Side-chain swaps in an antibody against a helix-turn-helix regulator

The target was a helix-turn-helix transcriptional regulator from Mycobacteriales, possibly just one domain of it: MIVYLSRGEIAERLGLSLDTVKSYDKLGYLPEPDAQIGRNKGWLPATIDAWNADRPGRGARTDLRES

The starting antibody Fv, numbered sequentially along each chain, was: VH: EVQLQQSGAELVKPGASVKISCKASGYTFTVFGMNWVKQSRGKSLEWIGYILPKSDKTNYNQRFKGKATLTVDKSSSTAYIQLNSLTSEDSAVYYCARGVGVGAPLMDYWGQGTSVTVSS VL: DIVMTQTTSSLSASLGDRVTISCRASQDIDKNLNWYQQKPDGTVKLLLYYADNLNSGVPSRFSGSGSGTDYSLTISNLEPEDIATYYCQQFKSSPTTFGGGTKLEIK

A model of the two together, with the target as the first chain:
């Protein structure tokens, strides 16, 4: 009944490339996962939406990829 | 509006412990990490560590392991730092600061600071 | 630990001036650097993140530049409310560390 987003599904939801979301994950910019099965992370849609709405530099997300 | 409200100033004796609170409002408490930062008088800022409110996972600056303990109360959206075995070197202003993400490299909102004075 | 050095501890400038505050890292931090403003009353705000991205609500007269080990914060057209101490912070490696601060005074 509970649906969790993968990194690829975060990318689709936010209109970002998968590489951008992977970079955010590596840099520790993503919120803590809501679920994890082994090494696979999952986030509730509400978690991602709350994070995305409040994080600094919403309009400059692509710049964070380059780090 | 994001707000971090810290508890008031503390005057304590050497060897005592103190617990500072940081009440968060205006955002989803469990989505962002909470950092603590020390500023001694006339000195730069020192990162103490962070806590992830959802899982209670902590990451400490090695210099503060054993000195500081970070906790949260999710039901009240409040983060805490406890400082143990206080000495005059612990006299400082302590800030809580919201971190973006699990690595907390960005501290985008800061509390007002809590002054701790350790006097004999 | 990565050491962050702000060689200039204090600056004095006139209203309307352009001021540049420098920050040097002890090793390459690949733009993993933020800038903070601390007002005299102790209030701290994030100004810039990832070297040159302006935080929401920060006036456009603030800008950042740099790469590698050398970074700068520039304030154009100084205003009275810019009286503050400015800190850089690296987040390339743990523990995150801050520069010593540069205090800006307006004469």
């Amino acid at each position: 009944m509970i649906v969790y987003l993968s990194r690829g599904e975060i990318a689709e939801r936010l209109g970002l490339s998968l590489d951008t979301v992977k970079s955010y994950d590596k840099l520790g910019y993503l919120p803590e996962p809501d679920a994890q099965i082994g090494r696979n992370k999952g986030w509730l849609p509400a978690t991602i939406d709350a994070w995305n709405a409040d994080r600094p530099g919403r309009g400059a997300r692509t710049d964070l990829r380059e780090s | 509006e994001v707000q971090l409200q810290q508890s008031g100033a503390e005057l304590v004796k050497p060897g005592a412990s103190v617990k500072i609170s940081c009440k968060a409002s205006g955002y989803t408490f469990t989505v962002f990490g909470m950092n603590w930062v020390k500023q001694s008088r006339g000195k730069s800022l020192e990162w103490i560590g962070y806590i992830l409110p959802k899982s209670d996972k902590t990451n400490y600056n090695q210099r503060f392991k054993g000195k500081a303990t970070l906790t949260v109360d999710k039901s009240s959206s409040t983060a805490y730092i406890q400082l143990n075995s206080l000495t005059s070197e612990d006299s400082a202003v302590y800030y809580c600061a919201r971190g973006v993400g699990v690595g907390a490299p960005l501290m985008d909102y800061w509390g007002q600071g809590t002054s701790v004075t350790v006097s004999s | 630990d990565i050491v962050m050095t702000q060689t200039t501890s204090s600056l004095s400038a006139s209203l309307g001036d352009r001021v540049t505050i420098s920050c040097r890292a002890s090793q390459d931090i690949d733009k993993n650097l933020n800038w903070y403003q601390q007002k005299p009353d102790g209030t701290v705000k994030l100004l810039l993140y990832y070297a040159d991205n302006l935080n929401s609500g920060v006036p456009s007269r603030f800008s950042g530049s740099g790469s590698g080990t050398d970074y700068s914060l520039t304030i154009s057209n100084l205003e009275p409310e810019d009286i503050a101490t400015y800190y850089c912070q690296q987040f390339k490696s743990s523990p995150t560390t801050f520069g010593g601060g540069t205090k800006l005074e307006i004469k």

All structures and binding effects here came from computation, not from measurement.

The first mutant combined VH Y27H/K57E with VL D30N, and it was predicted to bind far more weakly than the starting design. VH Y27 in CDR-H1 had only grazed target D54, VH K57 in CDR-H2 had grazed target E32, and VL D30 in CDR-L1 had no stable contact. The mutant could not be placed reliably on the target. A glutamate near target E32 might have been repelled, but no single swap could be blamed, and all were dropped.

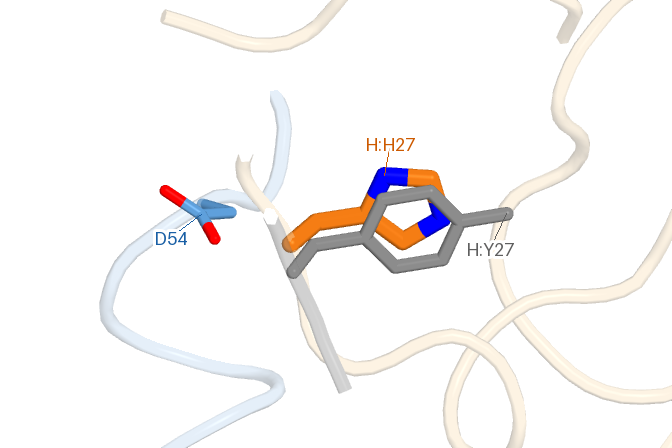
VH Y27H near target D54, with the old side chain in gray, the new one in orange and the target in blue. Each close-up shows one of several predicted models, with close polar atoms joined by dashes; a bond that most other predictions lack is treated as absent in the text.

With VH L52H, the modelled grip on the target loosened. This CDR-H2 leucine had rested against target E32. Histidine kept that contact and added a hydrogen bond to the same glutamate, but VH G103 in CDR-H3 lost its backbone hydrogen bond to target G28. Fitting a ring here may have shifted the neighboring loop, at a cost the new bond did not repay.

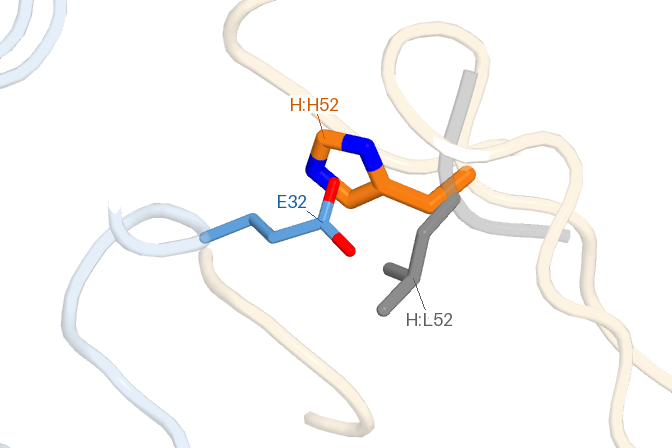
VH L52H beside target E32.

VL Y50S, in CDR-L2, left the antibody's predicted binding about equal to that of the best design so far, still the starting one. Tyrosine had leaned on target L64. Serine instead formed a hydrogen bond with target Y29, and VH A104 came to lie against Y29 too. It looked like an even trade, and the tyrosine stayed.

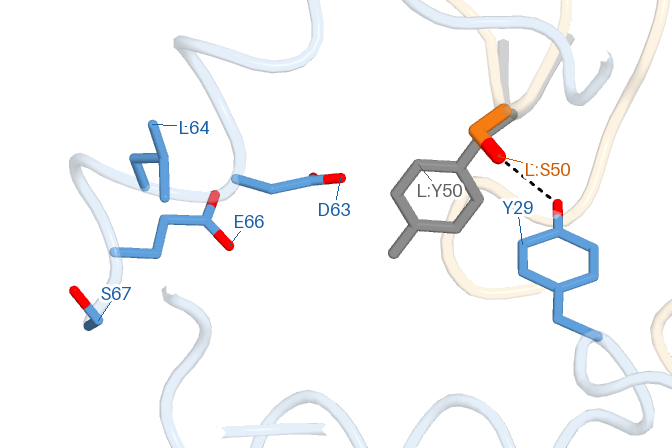
VL Y50S with target Y29, D63, L64, E66 and S67.

For VH L52F, the affinity prediction was a decline from the best design so far. Leucine's contact with target E32 gave way to a model with no dependable binding position. Phenylalanine is hydrophobic like leucine, so nonpolar character alone was apparently not enough. As with histidine, a rigid ring may have fitted poorly.

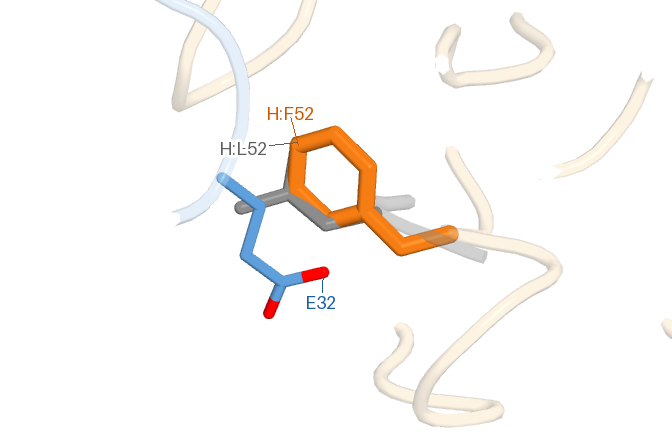
VH L52F next to target E32.

Next came VH S55N/G103L with VL Y50R, computed to bind much more weakly than the best design so far. VH S55 in CDR-H2 had hydrogen-bonded to target E32, VH G103 had paired its backbone with target G28, and VL Y50 had touched target L64. The model no longer settled on a convincing complex. Glycine allows backbone shapes that leucine resists, which made VH G103L a plausible culprit, but the effects could not be separated.

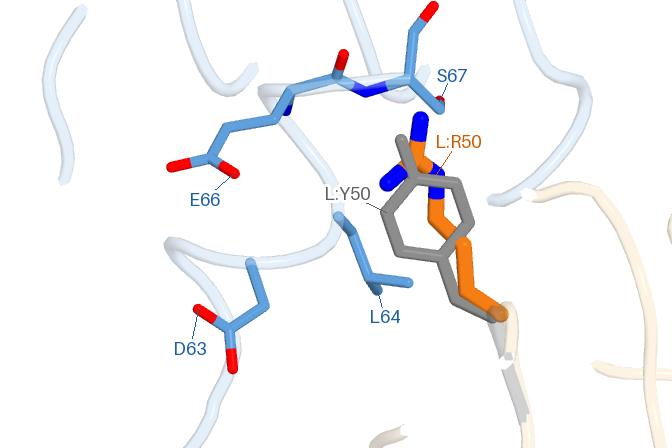
VL Y50R, laid onto the earlier design's pose, with target D63, L64, E66 and S67.

VL F91W tightened the predicted grip. The phenylalanine in CDR-L3 had made no lasting contact with the target, whereas tryptophan reached target L27 and packed against it. A larger ring meeting a leucine can shield nonpolar surface from water, a likely source of the gain. This mutant became the best design so far.

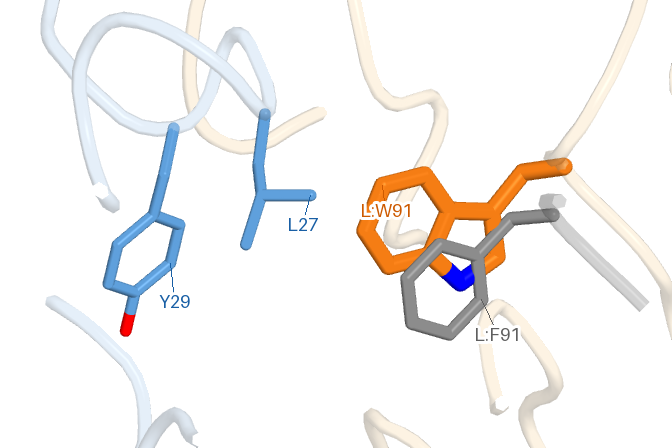
VL F91W with target L27 and Y29.

On that background, VH L52R was expected to make the antibody a far poorer binder. Leucine had been packing against target E32, and although arginine might seem a natural partner for a glutamate, no trustworthy pose emerged. Histidine, phenylalanine and arginine had now all fallen short, suggesting that a compact, nonpolar side chain suited this spot better than a larger one, whatever its charge.

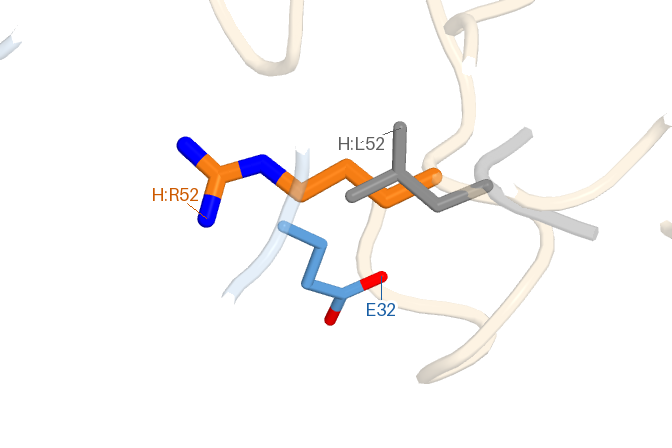
VH L52R alongside target E32.

The affinity forecast for VH S55V was a steep drop from the best design so far. Serine had hydrogen-bonded to target E32, and with valine the binding position became uncertain. Valine is branched and has no hydroxyl to offer a carboxylate. Together with the earlier mutant carrying asparagine here, this hinted that both serine's small size and its hydroxyl mattered, though only valine was tested alone.

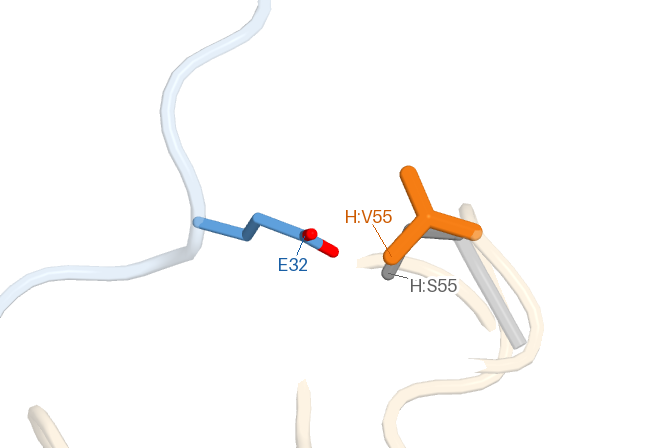
VH S55V, overlaid on the earlier design's pose, with target E32.

The VL N32K mutant, set against the best design so far, was predicted to bind more tightly. Asparagine and lysine at this CDR-L1 position both only brushed target L27. The new contact appeared on the other chain, where VH V31 met target T47. The antibody may have settled a little differently, but the local contacts did not explain the gain. The swap was carried forward with VL F91W.

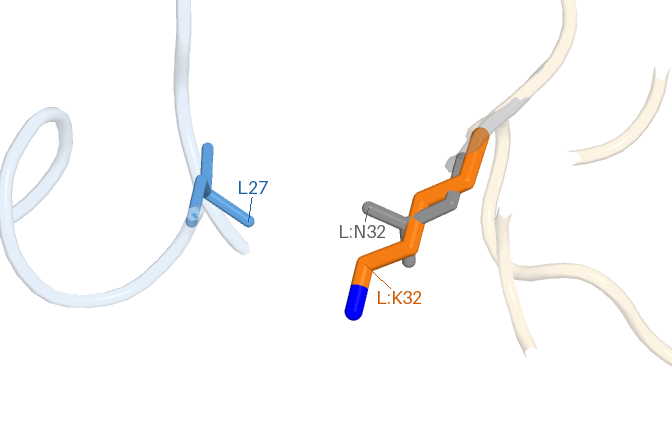
VL N32K near target L27.

With VH G26H, the computed grip neither tightened nor loosened appreciably. Glycine at this CDR-H1 position had made only glancing contact with target D54, and histidine did no more. The edge of the interface seemed to have room for a ring but little for it to hold, so the glycine was retained.

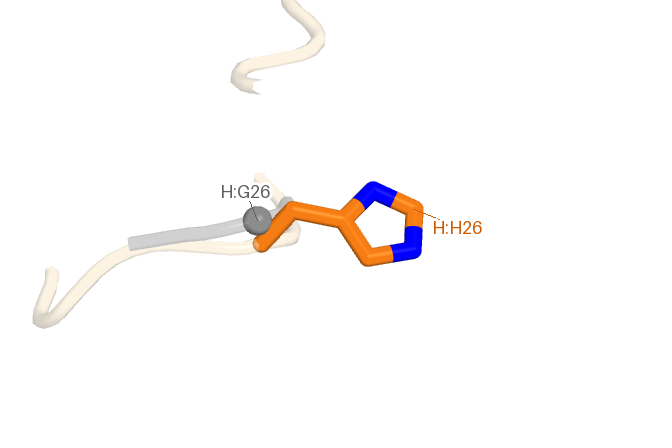
VH G26H, with no target residue close enough to be drawn.

VL K31D left the antibody a weaker predicted binder than the best design so far. Neither lysine nor aspartate at this CDR-L1 position touched the target consistently, so contacts offered no explanation. Reversing the charge might have altered longer-range electrostatics or the shape of the loop. The lysine stayed.

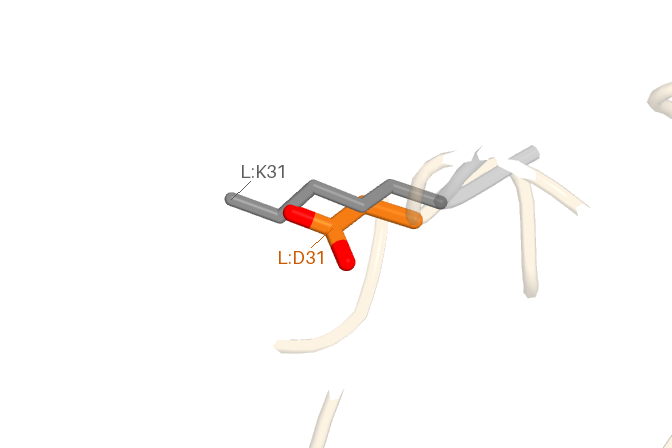
VL K31D, with no target residue within drawing distance.

For VL Y49L, the affinity estimate fell below that of the best design so far. Although a framework residue, this tyrosine had been packing against target P56, D63 and L64 and hydrogen-bonding to target D63 and the backbone of target G57. Leucine merely touched G57. The loss spread, too: VH L106 left target P56, and VL N53 lost its packing and hydrogen bond with target D63. A broad ring tipped with a hydroxyl seemed to support this stretch of the target in a way leucine could not.

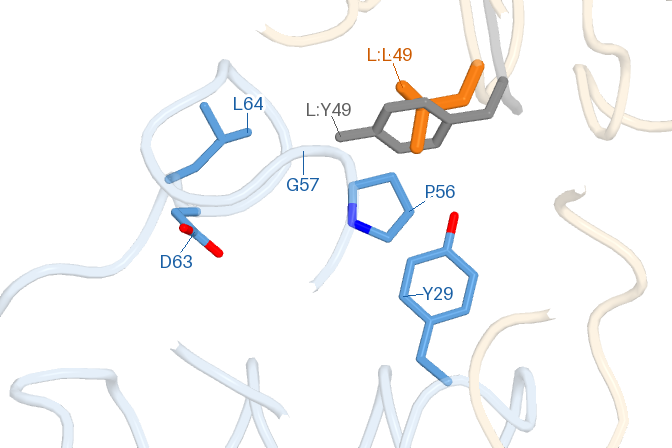
VL Y49L with target Y29, P56, G57, D63 and L64.

VH D108G, in CDR-H3, was also modelled as binding more weakly than the best design so far. Aspartate had lain against target P56, and glycine, with no side chain, lost that contact. VH R98 gained a salt bridge to target D54, perhaps because a competing negative charge was gone. However, VL Y49 lost its hold on target D63, and VL N53 lost its hydrogen bond to that residue's backbone. The salt bridge apparently did not cover these losses, and the aspartate was kept.

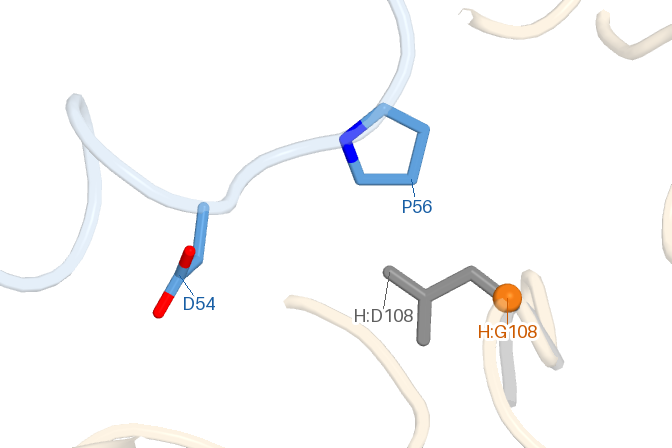
VH D108G with target D54 and P56.

With VH R98H, the predicted grip loosened sharply. This CDR-H3 arginine had donated a hydrogen bond to the backbone of target D54, and the histidine mutant yielded no reliable complex. Histidine is shorter and mostly uncharged at neutral pH, so it probably lacked both the reach and the charge that suited arginine to this acidic spot.

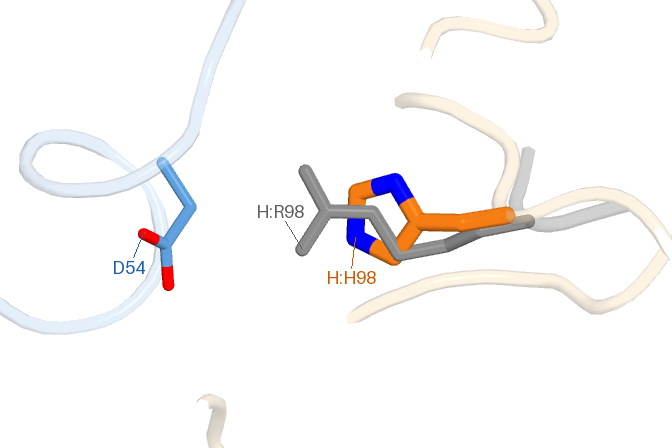
VH R98H near target D54.

VH F32H/V102S with VL W91T was predicted to make the antibody a stronger binder than the best design so far, and the swaps were kept together. In CDR-H1, histidine at VH 32 held on to target W51 but gave up phenylalanine's contact with target D54. In CDR-H3, serine at VH 102 preserved valine's backbone hydrogen bonds to target G28 and L30 and its packing on target P31 and E32. It no longer packed on G28, but it added a hydrogen bond to the backbone of L30. Threonine at VL 91 lost tryptophan's contact with target L27.

Elsewhere, VH V2 reached target D54, VH T28 reached target A50, and VH R98 formed a salt bridge with D54. Meanwhile VH K54 lost its hydrogen bond to the backbone of target E32, VH L106 left target P56, and VL Y49 lost its hydrogen bond to target D63. The new polar contacts may have outweighed the losses, but no swap could be credited individually. The result did show that the earlier tryptophan was dispensable in this combination.

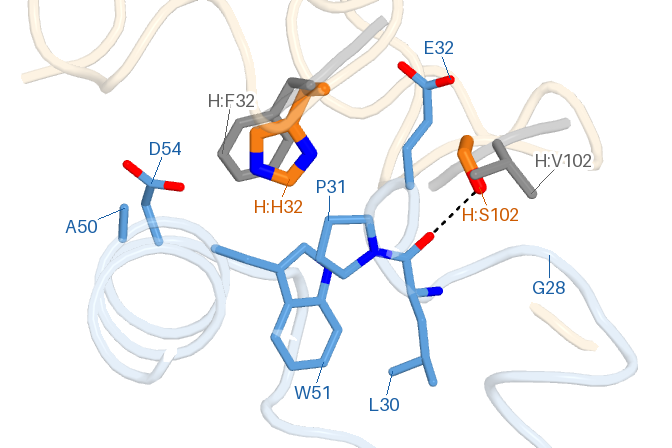
VH V102S and VH F32H with target G28, L30, P31, E32, A50, W51 and D54.

That mutant was the best design overall, differing from the start by VH F32H/V102S and VL N32K/F91T. It was predicted to bind far better than the starting antibody, with moderate confidence in the modelled interface.

Its sequence was: VH: EVQLQQSGAELVKPGASVKISCKASGYTFTVHGMNWVKQSRGKSLEWIGYILPKSDKTNYNQRFKGKATLTVDKSSSTAYIQLNSLTSEDSAVYYCARGVGSGAPLMDYWGQGTSVTVSS VL: DIVMTQTTSSLSASLGDRVTISCRASQDIDKKLNWYQQKPDGTVKLLLYYADNLNSGVPSRFSGSGSGTDYSLTISNLEPEDIATYYCQQTKSSPTTFGGGTKLEIK

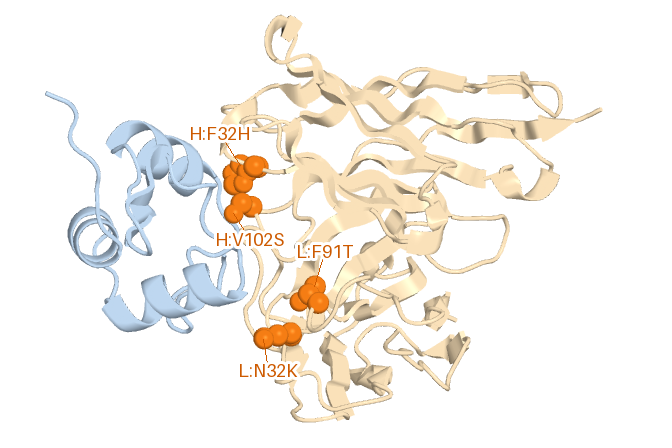
The final complex, with the target in pale blue, the antibody in pale orange and the side chains that differ from the start as orange spheres.

Taken together, the predictions favored a binder that paired its CDR-H3 backbone with target G28 and L30, using serine at VH 102 and glycine at VH 103, although neither position was tested alone. Around target E32 they favored a compact leucine at VH 52 and a small hydroxyl at VH 55, with VH K54 forming a salt bridge to target D34. Target D54 was best met by the long, positive VH R98, and target P56 by VH D108 and the aromatic VL Y49, which also lay against target Y29. VH V31 and H32 covered the helical patch around target W51, while VL K32 and Y50 ended up against target L27.

The swaps to avoid, by these predictions, were rings or arginine at VH 52, valine at VH 55, histidine at VH 98, glycine at VH 108, leucine at VL 49 and aspartate at VL 31. There was more freedom at VH 26, VL 50 and VL 91. An added hydrogen bond or salt bridge was no guarantee of better predicted binding when existing contacts were lost along with it.